User: A lone helical residue stands out near the end of this target, a bulky tryptophan among small and aliphatic neighbours. The protein is an integrase DNA-binding domain-containing protein from Roseomonas mucosa, possibly just one domain of it, and the binder is an antibody Fv.

The target sequence: MKVRALLAKGEAKRTSDGGNLYLVVTGPETGNWALRYMREGKAREMGLGAAVLDGRGAGLTLAEARDEAARLVRILRDGGDPLAVWIGME

The starting antibody: VH: EVQLVESGGGLVQPGGSLRLSCAASGFTFSRFPMNWVRQAPGKGLEWVANIKPDGKLKYYVDSVRGRFTISRDNAKNSLYLQMNSLRAEDTAVYYCARFSIEQKKKNKNGGTYWGQGTLVTVSS VL: DIQMTQSPSTLSASVGDRVTITCRASQSVDDYLAWYQQKPRKAPKLLIYKASSLQSGVPSRFSGSGSGTEFTLTISSLQPDDFATYYCQQLNSIPMTFGGGTKVEIK

A model of the two together, with the target as the first chain:
Amino acid sequence: MKVRALLAKGEAKRTSDGGNLYLVVTGPETGNWALRYMREGKAREMGLGAAVLDGRGAGLTLAEARDEAARLVRILRDGGDPLAVWIGME
Amino acid sequence: EVQLVESGGGLVQPGGSLRLSCAASGFTFSRFPMNWVRQAPGKGLEWVANIKPDGKLKYYVDSVRGRFTISRDNAKNSLYLQMNSLRAEDTAVYYCARFSIEQKKKNKNGGTYWGQGTLVTVSS
Amino acid sequence: DIQMTQSPSTLSASVGDRVTITCRASQSVDDYLAWYQQKPRKAPKLLIYKASSLQSGVPSRFSGSGSGTEFTLTISSLQPDDFATYYCQQLNSIPMTFGGGTKVEIK
């Protein structure tokens, strides 16, 4: 995925990273990461936060978004809810 | 019992800095993402920042981006908010919060918890 | 960001009235929505989680309904303790945004 080019173009659309992770571009230099998945027979989309090009703690880089997506997919594969199980793990 | 206790609020001039702390107890702090939420006097709730359990991923509302830094020390069960370049519109009660979307019946320490808040006043 | 539009902003009611507060999301949040009650100078108190599940210790006159983009909080028979401000919050997406609040006042 070419995150810099997609953000610079600024065309409003969802672009897959080849799996459950999507970059959602909403305007020039404005994008958010999303996880799209099936659970309990329904398609769902979970917002993961802003997309950023460097690792300065204001959102997720592509590498960080991929790591988070992999963690969430593992929870889903194990029968959990990515939001519920991850948030209330005690 | 789950407790969240904020501290570090006070009066500060515009352009100044302040560091808020939140002491957590009664749960495994290092397993939970944590949040700051603020409420200006007489106004609604505004989510400010979130930090993932390992402290490496952080999220901010646009109005504080570049000025505020959320951090955590899992060894001390503590959450922090470093606030720089403070403005009058940052005046608010700041709450530390652990959010949940589910509470199982047998997990009495599950669910959503808020601290009682700490007041930050930014004024000349 | 998901915008949460809460209505009405202020509501005047009498003890015993049925009160309905609505919250609309700018995009689907499934059922990942919470309702809070807040009294002056107090932290918010969770009433409803996951759109319709009643938090332990909250009176059964409170109920929540909805999914997707439209949600309601209902107080079936308003009591004196229920005069407060109510907020919705979506927890489906970061940032986990709040509605603007609804102040329930005595008529």
């Amino acid at each position: 995925m070419k995150v810099r080019a997609l953000l610079a173009k600024g065309e409003a659309k969802r672009t897959s990273d080849g799996g459950n992770l999507y970059l959602v571009v909403t305007g020039p230099e404005t994008g958010n990461w999303a996880l799209r998945y099936m659970r309990e027979g329904k398609a769902r989309e979970m917002g993961l936060g802003a997309a950023v090009l460097d690792g300065r703690g204001a959102g997720l880089t592509l590498a960080e978004a991929r790591d988070e997506a992999a963690r969430l997919v593992r929870i889903l594969r194990d029968g959990g809810d990515p939001l519920a199980v991850w948030i209330g793990m005690e | 019992e789950v407790q969240l206790v904020e501290s570090g609020g006070g009066l500060v001039q515009p352009g100044g800095s302040l560091r808020l702390s939140c002491a957590a107890s009664g749960f495994t702090f290092s397993r939970f993402p944590m949040n700051w939420v603020r409420q200006a006097p007489g106004k609604g709730l505004e989510w400010v920042a979130n930090i993932k359990p390992d402290g490496k991923l952080k999220y901010y509302v646009d109005s504080v981006r570049g000025r505020f830094t959320i951090s955590r020390d899992n060894a001390k069960n503590s959450l922090y908010l470093q606030m720089n370049s403070l403005r009058a519109e940052d005046t608010a009660v700041y709450y530390c919060a652990r959010f949940s979307i589910e509470q199982k019946k047998k997990n009495k320490n599950g669910g959503t918890y808020w601290g009682q808040g700490t007041l930050v006043t930014v004024s000349s | 960001d998901i915008q949460m539009t809460q209505s009405p902003s202020t509501l005047s009611a009498s003890v015993g009235d049925r009160v309905t507060i609505t919250c609309r999301a700018s995009q689907s949040v499934d059922d990942y929505l919470a309702w809070y009650q807040q009294k002056p100078r107090k932290a918010p108190k969770l009433l409803i989680y996951k759109a319709s599940s009643l938090q332990s210790g909250v009176p059964s006159r409170f109920s929540g309904s909805g999914s997707g983009t439209e949600f309601t909080l209902t107080i079936s028979s308003l009591q004196p303790d229920d005069f407060a401000t109510y907020y919705c919050q979506q927890l489906n997406s970061i940032p986990m945004t709040f509605g603007g609040g609804t102040k329930v006042e005595i008529k």

How do they meet?

Expert: The structures and binding outcomes here are all computational estimates, and none has been measured. Numbering runs sequentially along each chain, not by an antibody scheme.

That tryptophan is target W86, and heavy-chain K52 rests against it. Heavy-chain I101 covers nearby target L83, A84 and I87, while heavy-chain L57 and Y59 lie against target L60. Light-chain residues 92 to 94 hydrogen-bond to the backbone of a target strand at E45 and G47, and light-chain D30 forms a salt bridge with target R44.

User: Taking that antibody as the parent sequence, what does light-chain S93T do in CDR-L3?

Expert: It is predicted to weaken binding. The serine lies against target G47 and hydrogen-bonds to its backbone, whereas the mutant cannot be placed reliably on the target. Threonine keeps the hydroxyl, so its branching methyl may be awkward this close to the strand. The serine stays.

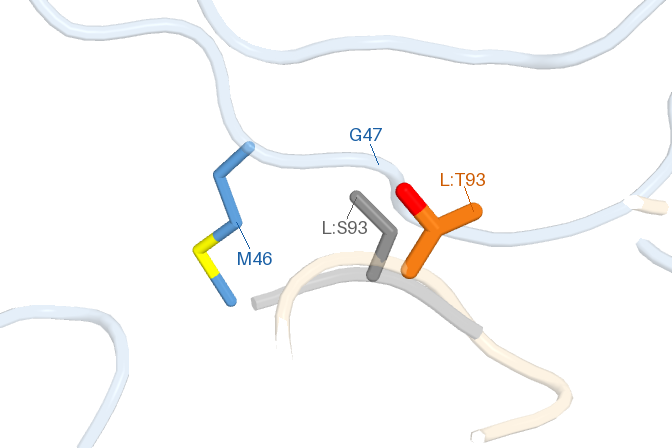
Light-chain S93T beside target M46 and G47, with the old side chain gray, the new one orange and target residues blue. In every panel, a dashed line is a polar contact in that particular model; only those that persist from model to model count as bonds in the text.

User: What about heavy-chain S100G, in CDR-H3?

Expert: This is a predicted loss, and the parent sequence is kept. The serine has no lasting contact with the target and the mutant's binding mode is uncertain, so contacts offer no explanation. Glycine might loosen the loop that presents heavy-chain I101.

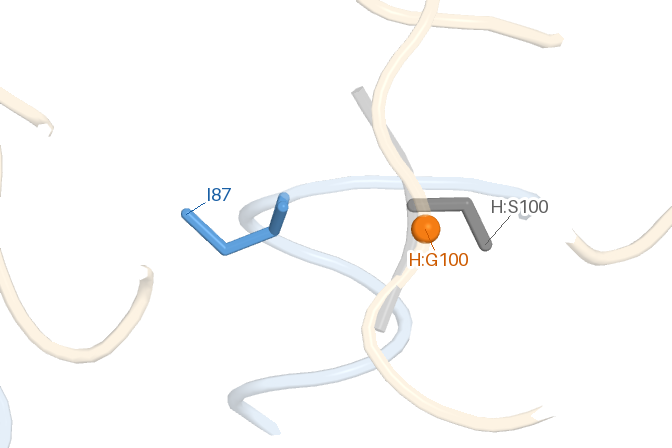
Heavy-chain S100G near target I87.

User: Suppose heavy-chain T28S in CDR-H1 comes with light-chain L91I in CDR-L3?

Expert: Predicted affinity is essentially unchanged, and neither is adopted. Heavy-chain position 28 makes no consistent target contact with either side chain. Light-chain L91 only grazes target L83, and isoleucine brushes both L83 and I87, keeping a similar nonpolar group at the edge of that patch.

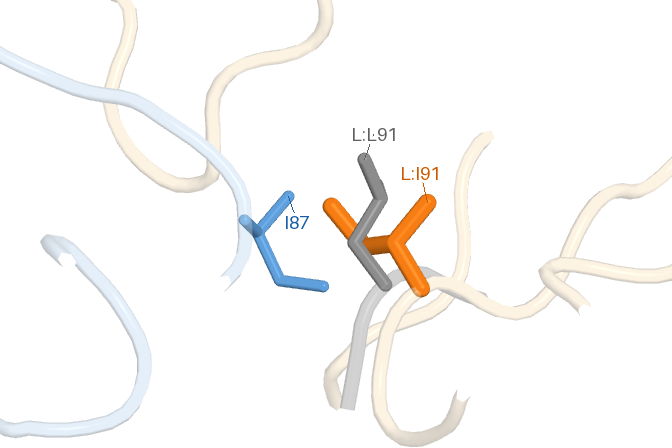
Light-chain L91I near target I87.

User: And light-chain L91N?

Expert: Predicted affinity decreases, so leucine remains. Its faint contact with target L83 gives way to a complex with no dependable arrangement. Since the isoleucine mutant is tolerated, this position probably prefers a hydrophobic side chain, perhaps to support the antibody's own loops.

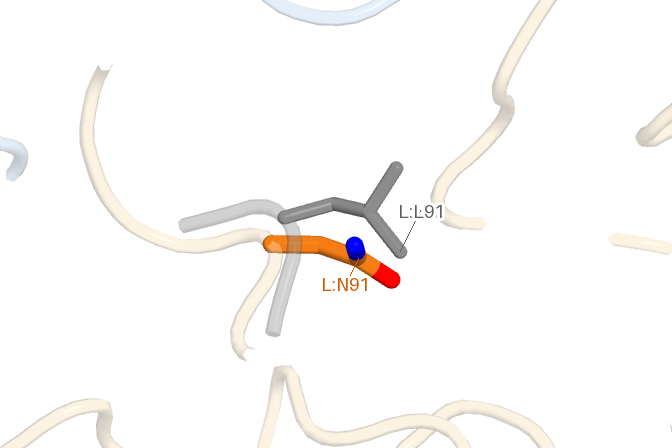
Light-chain L91N, with no target residue close enough to be drawn.

User: How does heavy-chain L57R fare in CDR-H2?

Expert: It brings a large predicted gain and becomes the parent sequence. Leucine rests on target L60 and E64. Arginine instead lies along target E68 and R71 and forms a salt bridge with E68, which apparently outweighs having the positive R71 nearby.

Other contacts shift too. Heavy-chain R31 meets target M89, heavy-chain P33 meets target G88, and light-chain N92 adds a backbone hydrogen bond with target G47, while heavy-chain F32 leaves target E90. Some of the benefit may come from this resettling.

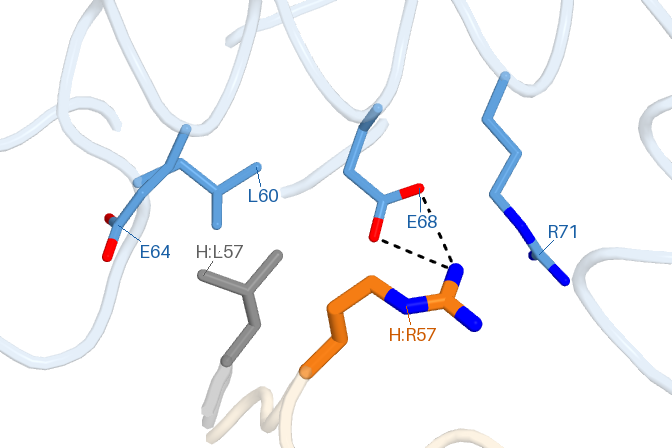
Heavy-chain L57R among target L60, E64, E68 and R71.

User: What happens with heavy-chain P33E in CDR-H1, together with light-chain S93N?

Expert: Binding is predicted to weaken sharply, and both are dropped. In the parent sequence, the proline sits against target I87 and G88 and the serine bonds to the backbone of target G47. The mutant has no trustworthy placement. A charge pressed against the end of the target's helix could be costly, as could disturbing the strand contact, but the two effects cannot be separated.

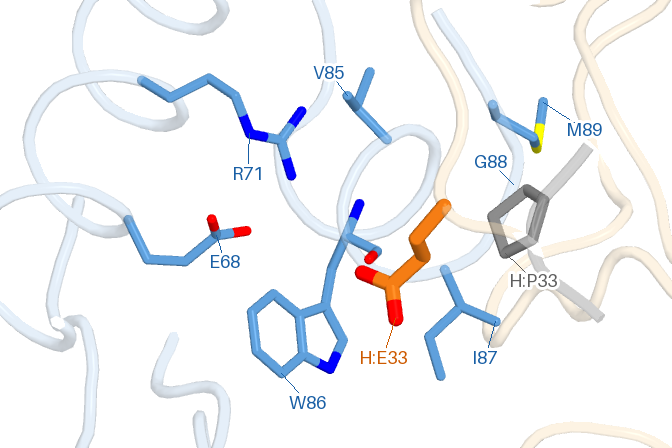
Heavy-chain P33E with target E68, R71 and V85 through M89.

User: What about heavy-chain P33N alone?

Expert: This one is predicted to strengthen binding and is carried forward. Asparagine keeps the contacts with target I87 and G88 and adds hydrogen bonds to the backbone of target V85, W86 and G88. Its own backbone also bonds with G88. Nearby, heavy-chain R31 now hydrogen-bonds to the backbone of target E90, and heavy-chain P53 touches that residue.

The end of a helix exposes carbonyl groups that need hydrogen-bond donors. Proline has none to offer, whereas asparagine has both a side-chain amide and a backbone NH, which probably accounts for the gain.

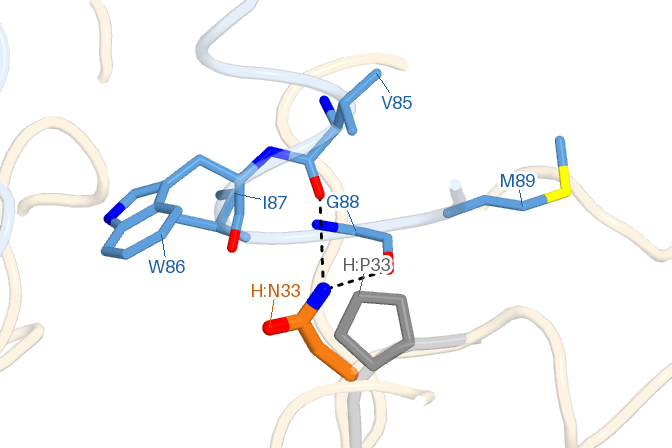
Heavy-chain P33N beside target V85, W86, I87, G88 and M89.

User: What is the effect of light-chain Y32A, in CDR-L1?

Expert: Predicted binding holds about level, and the tyrosine stays. It hydrogen-bonds to target R44 and leans on L83, while alanine merely skims L83. Heavy-chain I101 also loses touch with target A84. The ring's visible contacts thus seem to contribute little overall.

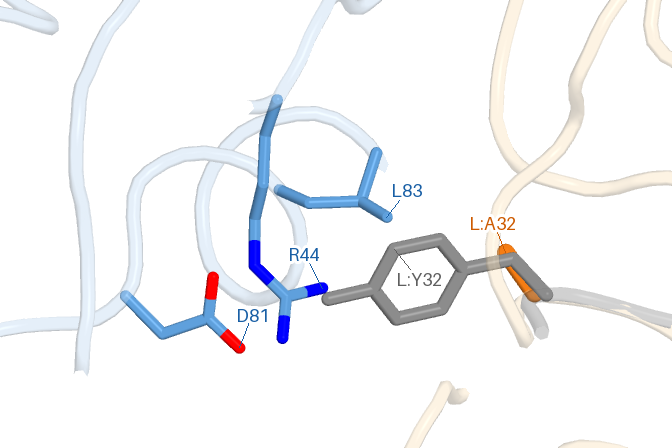
Light-chain Y32A near target R44, D81 and L83.

User: And heavy-chain R57H?

Expert: The result is a predicted loss, so arginine is retained. In the current parent sequence it forms salt bridges with target E68 and E90 and lies along R71. Histidine only touches E68. Being shorter and mostly uncharged, it likely cannot serve both acids.

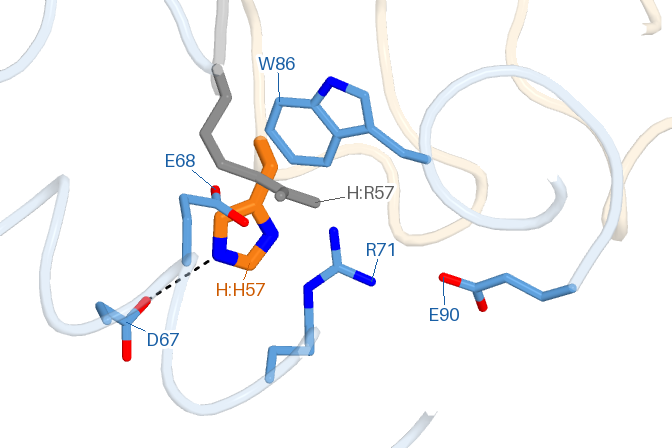
Heavy-chain R57H with target D67, E68, R71, W86 and E90.

User: Does heavy-chain F32N, in CDR-H1, change anything?

Expert: There is little difference in predicted affinity, and it is not taken up. Phenylalanine and asparagine both rest against target M89, so this contact does not appear to need an aromatic ring.

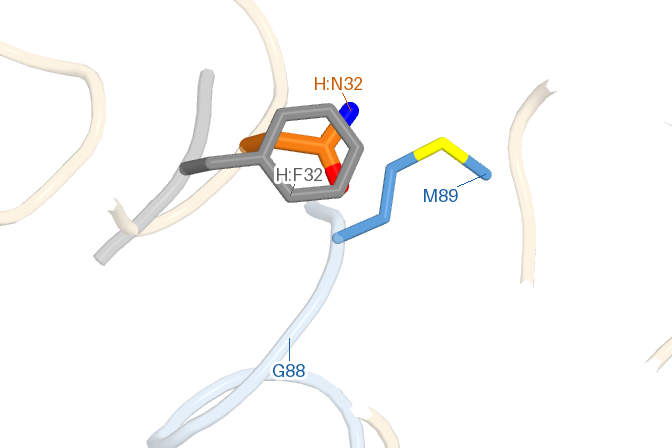
Heavy-chain F32N beside target G88 and M89.

User: How about light-chain D31E in CDR-L1 with light-chain I94M in CDR-L3?

Expert: Predicted affinity increases, and both enter the parent sequence. Aspartate hardly reaches target R44, but glutamate, one carbon longer, forms salt bridges with target K42 and R44. Methionine does what isoleucine does, touching target W86 and keeping the backbone hydrogen bond with target G47. In the framework, heavy-chain R65 gains a bond to the backbone of target R56 and a contact with G57.

The new salt bridges are a plausible cause, but neither replacement appears alone, so the credit belongs to the pair.

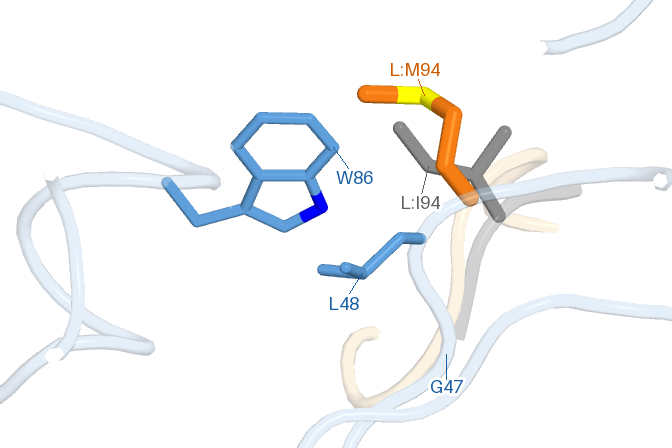
Light-chain I94M beside target G47, L48 and W86.

User: What follows from heavy-chain R57K combined with light-chain D30N in CDR-L1?

Expert: Together they are predicted to weaken binding, and the parent sequence stands. Lysine gives up the arginine's salt bridges with target E68 and E90, turning to target L60 and pairing with E64. The neutral asparagine loses the salt bridge with target R44 and only brushes R44 and E45.

Elsewhere, heavy-chain N33 loses its close fit against target G88, heavy-chain Y59 its bond to target E68, and heavy-chain R65 its bond to target R56. New hydrogen bonds from heavy-chain N33 to target W86 and light-chain Y32 to target R44, plus light-chain L91 meeting target I87, do not seem to compensate. Either replacement could be responsible, though the histidine mutant also suggests that arginine matters.

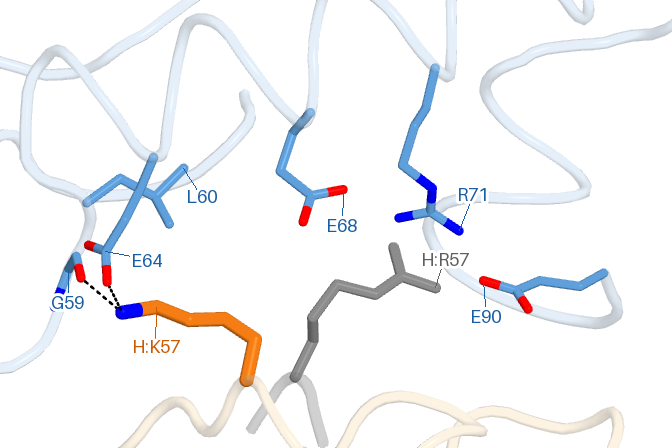
Heavy-chain R57K with target G59, L60, E64, E68, R71 and E90.

User: What about heavy-chain Y59I, in CDR-H2?

Expert: It is roughly neutral for predicted binding, and tyrosine is kept. The tyrosine touches target L60 and W86 and hydrogen-bonds to E68. Isoleucine retains only the W86 contact, while light-chain L91 settles against target I87. Nonpolar contact with the tryptophan may be enough here.

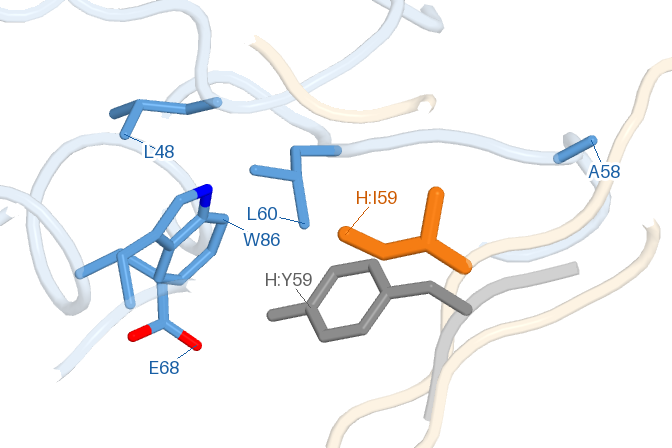
Heavy-chain Y59I among target L48, A58, L60, E68 and W86.

User: And heavy-chain R31Y in CDR-H1?

Expert: No clear gain or loss is predicted, so arginine remains. Both residues lie against target M89 and share a backbone-to-backbone hydrogen bond with target E90. Arginine's further bond to the E90 backbone disappears, apparently at little cost.

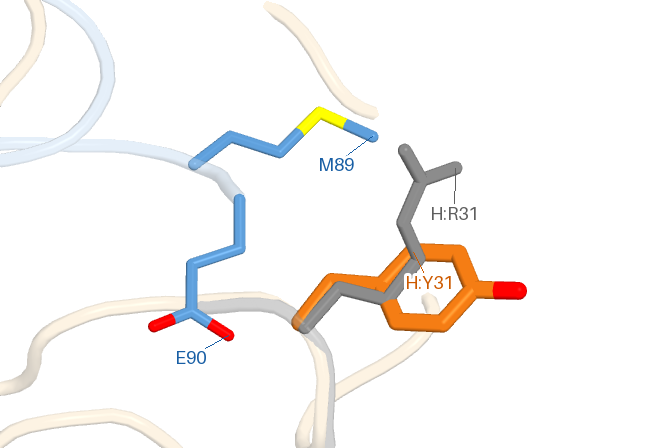
Heavy-chain R31Y beside target M89 and E90.

User: What does light-chain S93K do?

Expert: Predicted affinity stays about where it is, and the serine is retained. Lysine lacks the serine's hydrogen bond to target G47 but stretches along target E45 and G47. That bond therefore looks replaceable. Lysine is unbranched, which fits the idea that threonine's difficulty is its shape, although the parent sequence differs between those mutants.

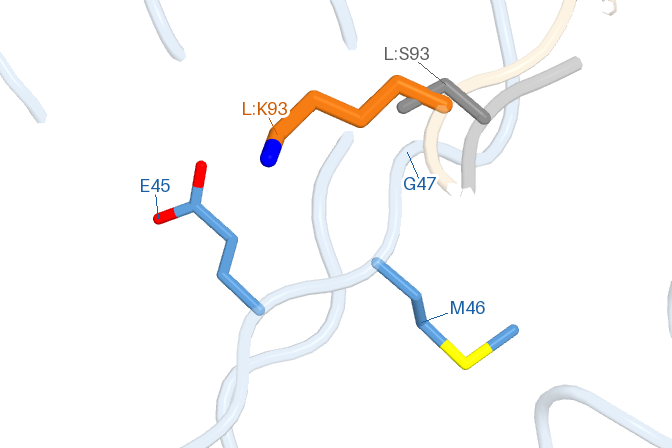
Light-chain S93K along target E45, M46 and G47.

User: And light-chain D30Y?

Expert: The predicted effect is negligible, and it is not adopted. Aspartate's salt bridge with target R44 is exchanged for a tyrosine that lies against R44 and hydrogen-bonds to the backbone of target E45. Light-chain Y32 meanwhile loses its contact with R44. The trade seems even, suggesting that a negative charge is not essential here.

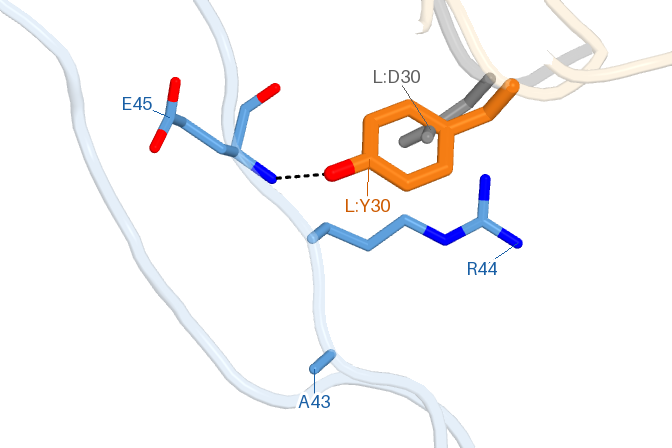
Light-chain D30Y beside target A43, R44 and E45.

User: Which design comes out best overall?

Expert: It is the one carrying heavy-chain L57R and P33N with light-chain D31E and I94M. Its interface is modelled with confidence, and it shows a large predicted gain over the starting antibody.

Its sequence: VH: EVQLVESGGGLVQPGGSLRLSCAASGFTFSRFNMNWVRQAPGKGLEWVANIKPDGKRKYYVDSVRGRFTISRDNAKNSLYLQMNSLRAEDTAVYYCARFSIEQKKKNKNGGTYWGQGTLVTVSS VL: DIQMTQSPSTLSASVGDRVTITCRASQSVDEYLAWYQQKPRKAPKLLIYKASSLQSGVPSRFSGSGSGTEFTLTISSLQPDDFATYYCQQLNSMPMTFGGGTKVEIK

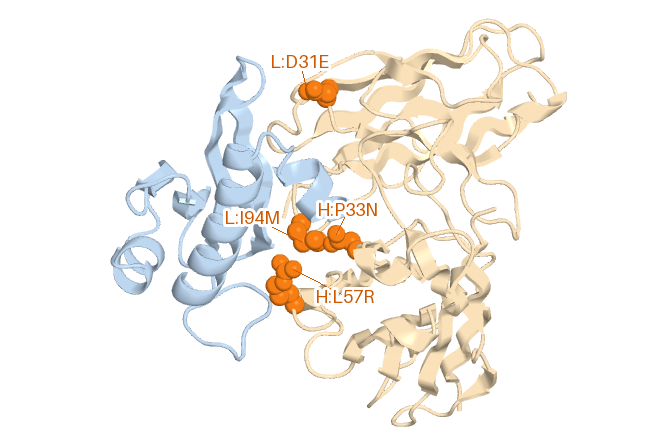
The whole final complex, with the target pale blue, the antibody pale orange and side chains that differ from the start as orange spheres.

User: So what does this target want from a binder?

Expert: The predictions favor arginine at heavy-chain 57, reaching target E68 and E90, and a neutral hydrogen-bond donor such as asparagine at heavy-chain 33, meeting the backbone from target V85 to G88. They also favor, as a pair, glutamate at light-chain 31 facing target K42 and R44 and methionine at light-chain 94 against target W86.

Around these, the favored design keeps CDR-L3 bonded to the target backbone at E45 and G47, and covers target L83, A84, W86 and I87 with largely nonpolar contacts. Heavy-chain 31, 32 and 59 and light-chain 30 and 32 each tolerate a quite different side chain, without a predicted benefit.

The predictions argue against histidine at heavy-chain 57, glycine at heavy-chain 100, asparagine at light-chain 91 and threonine at light-chain 93. They also disfavor heavy-chain P33E with light-chain S93N, and heavy-chain R57K with light-chain D30N, though only as combinations.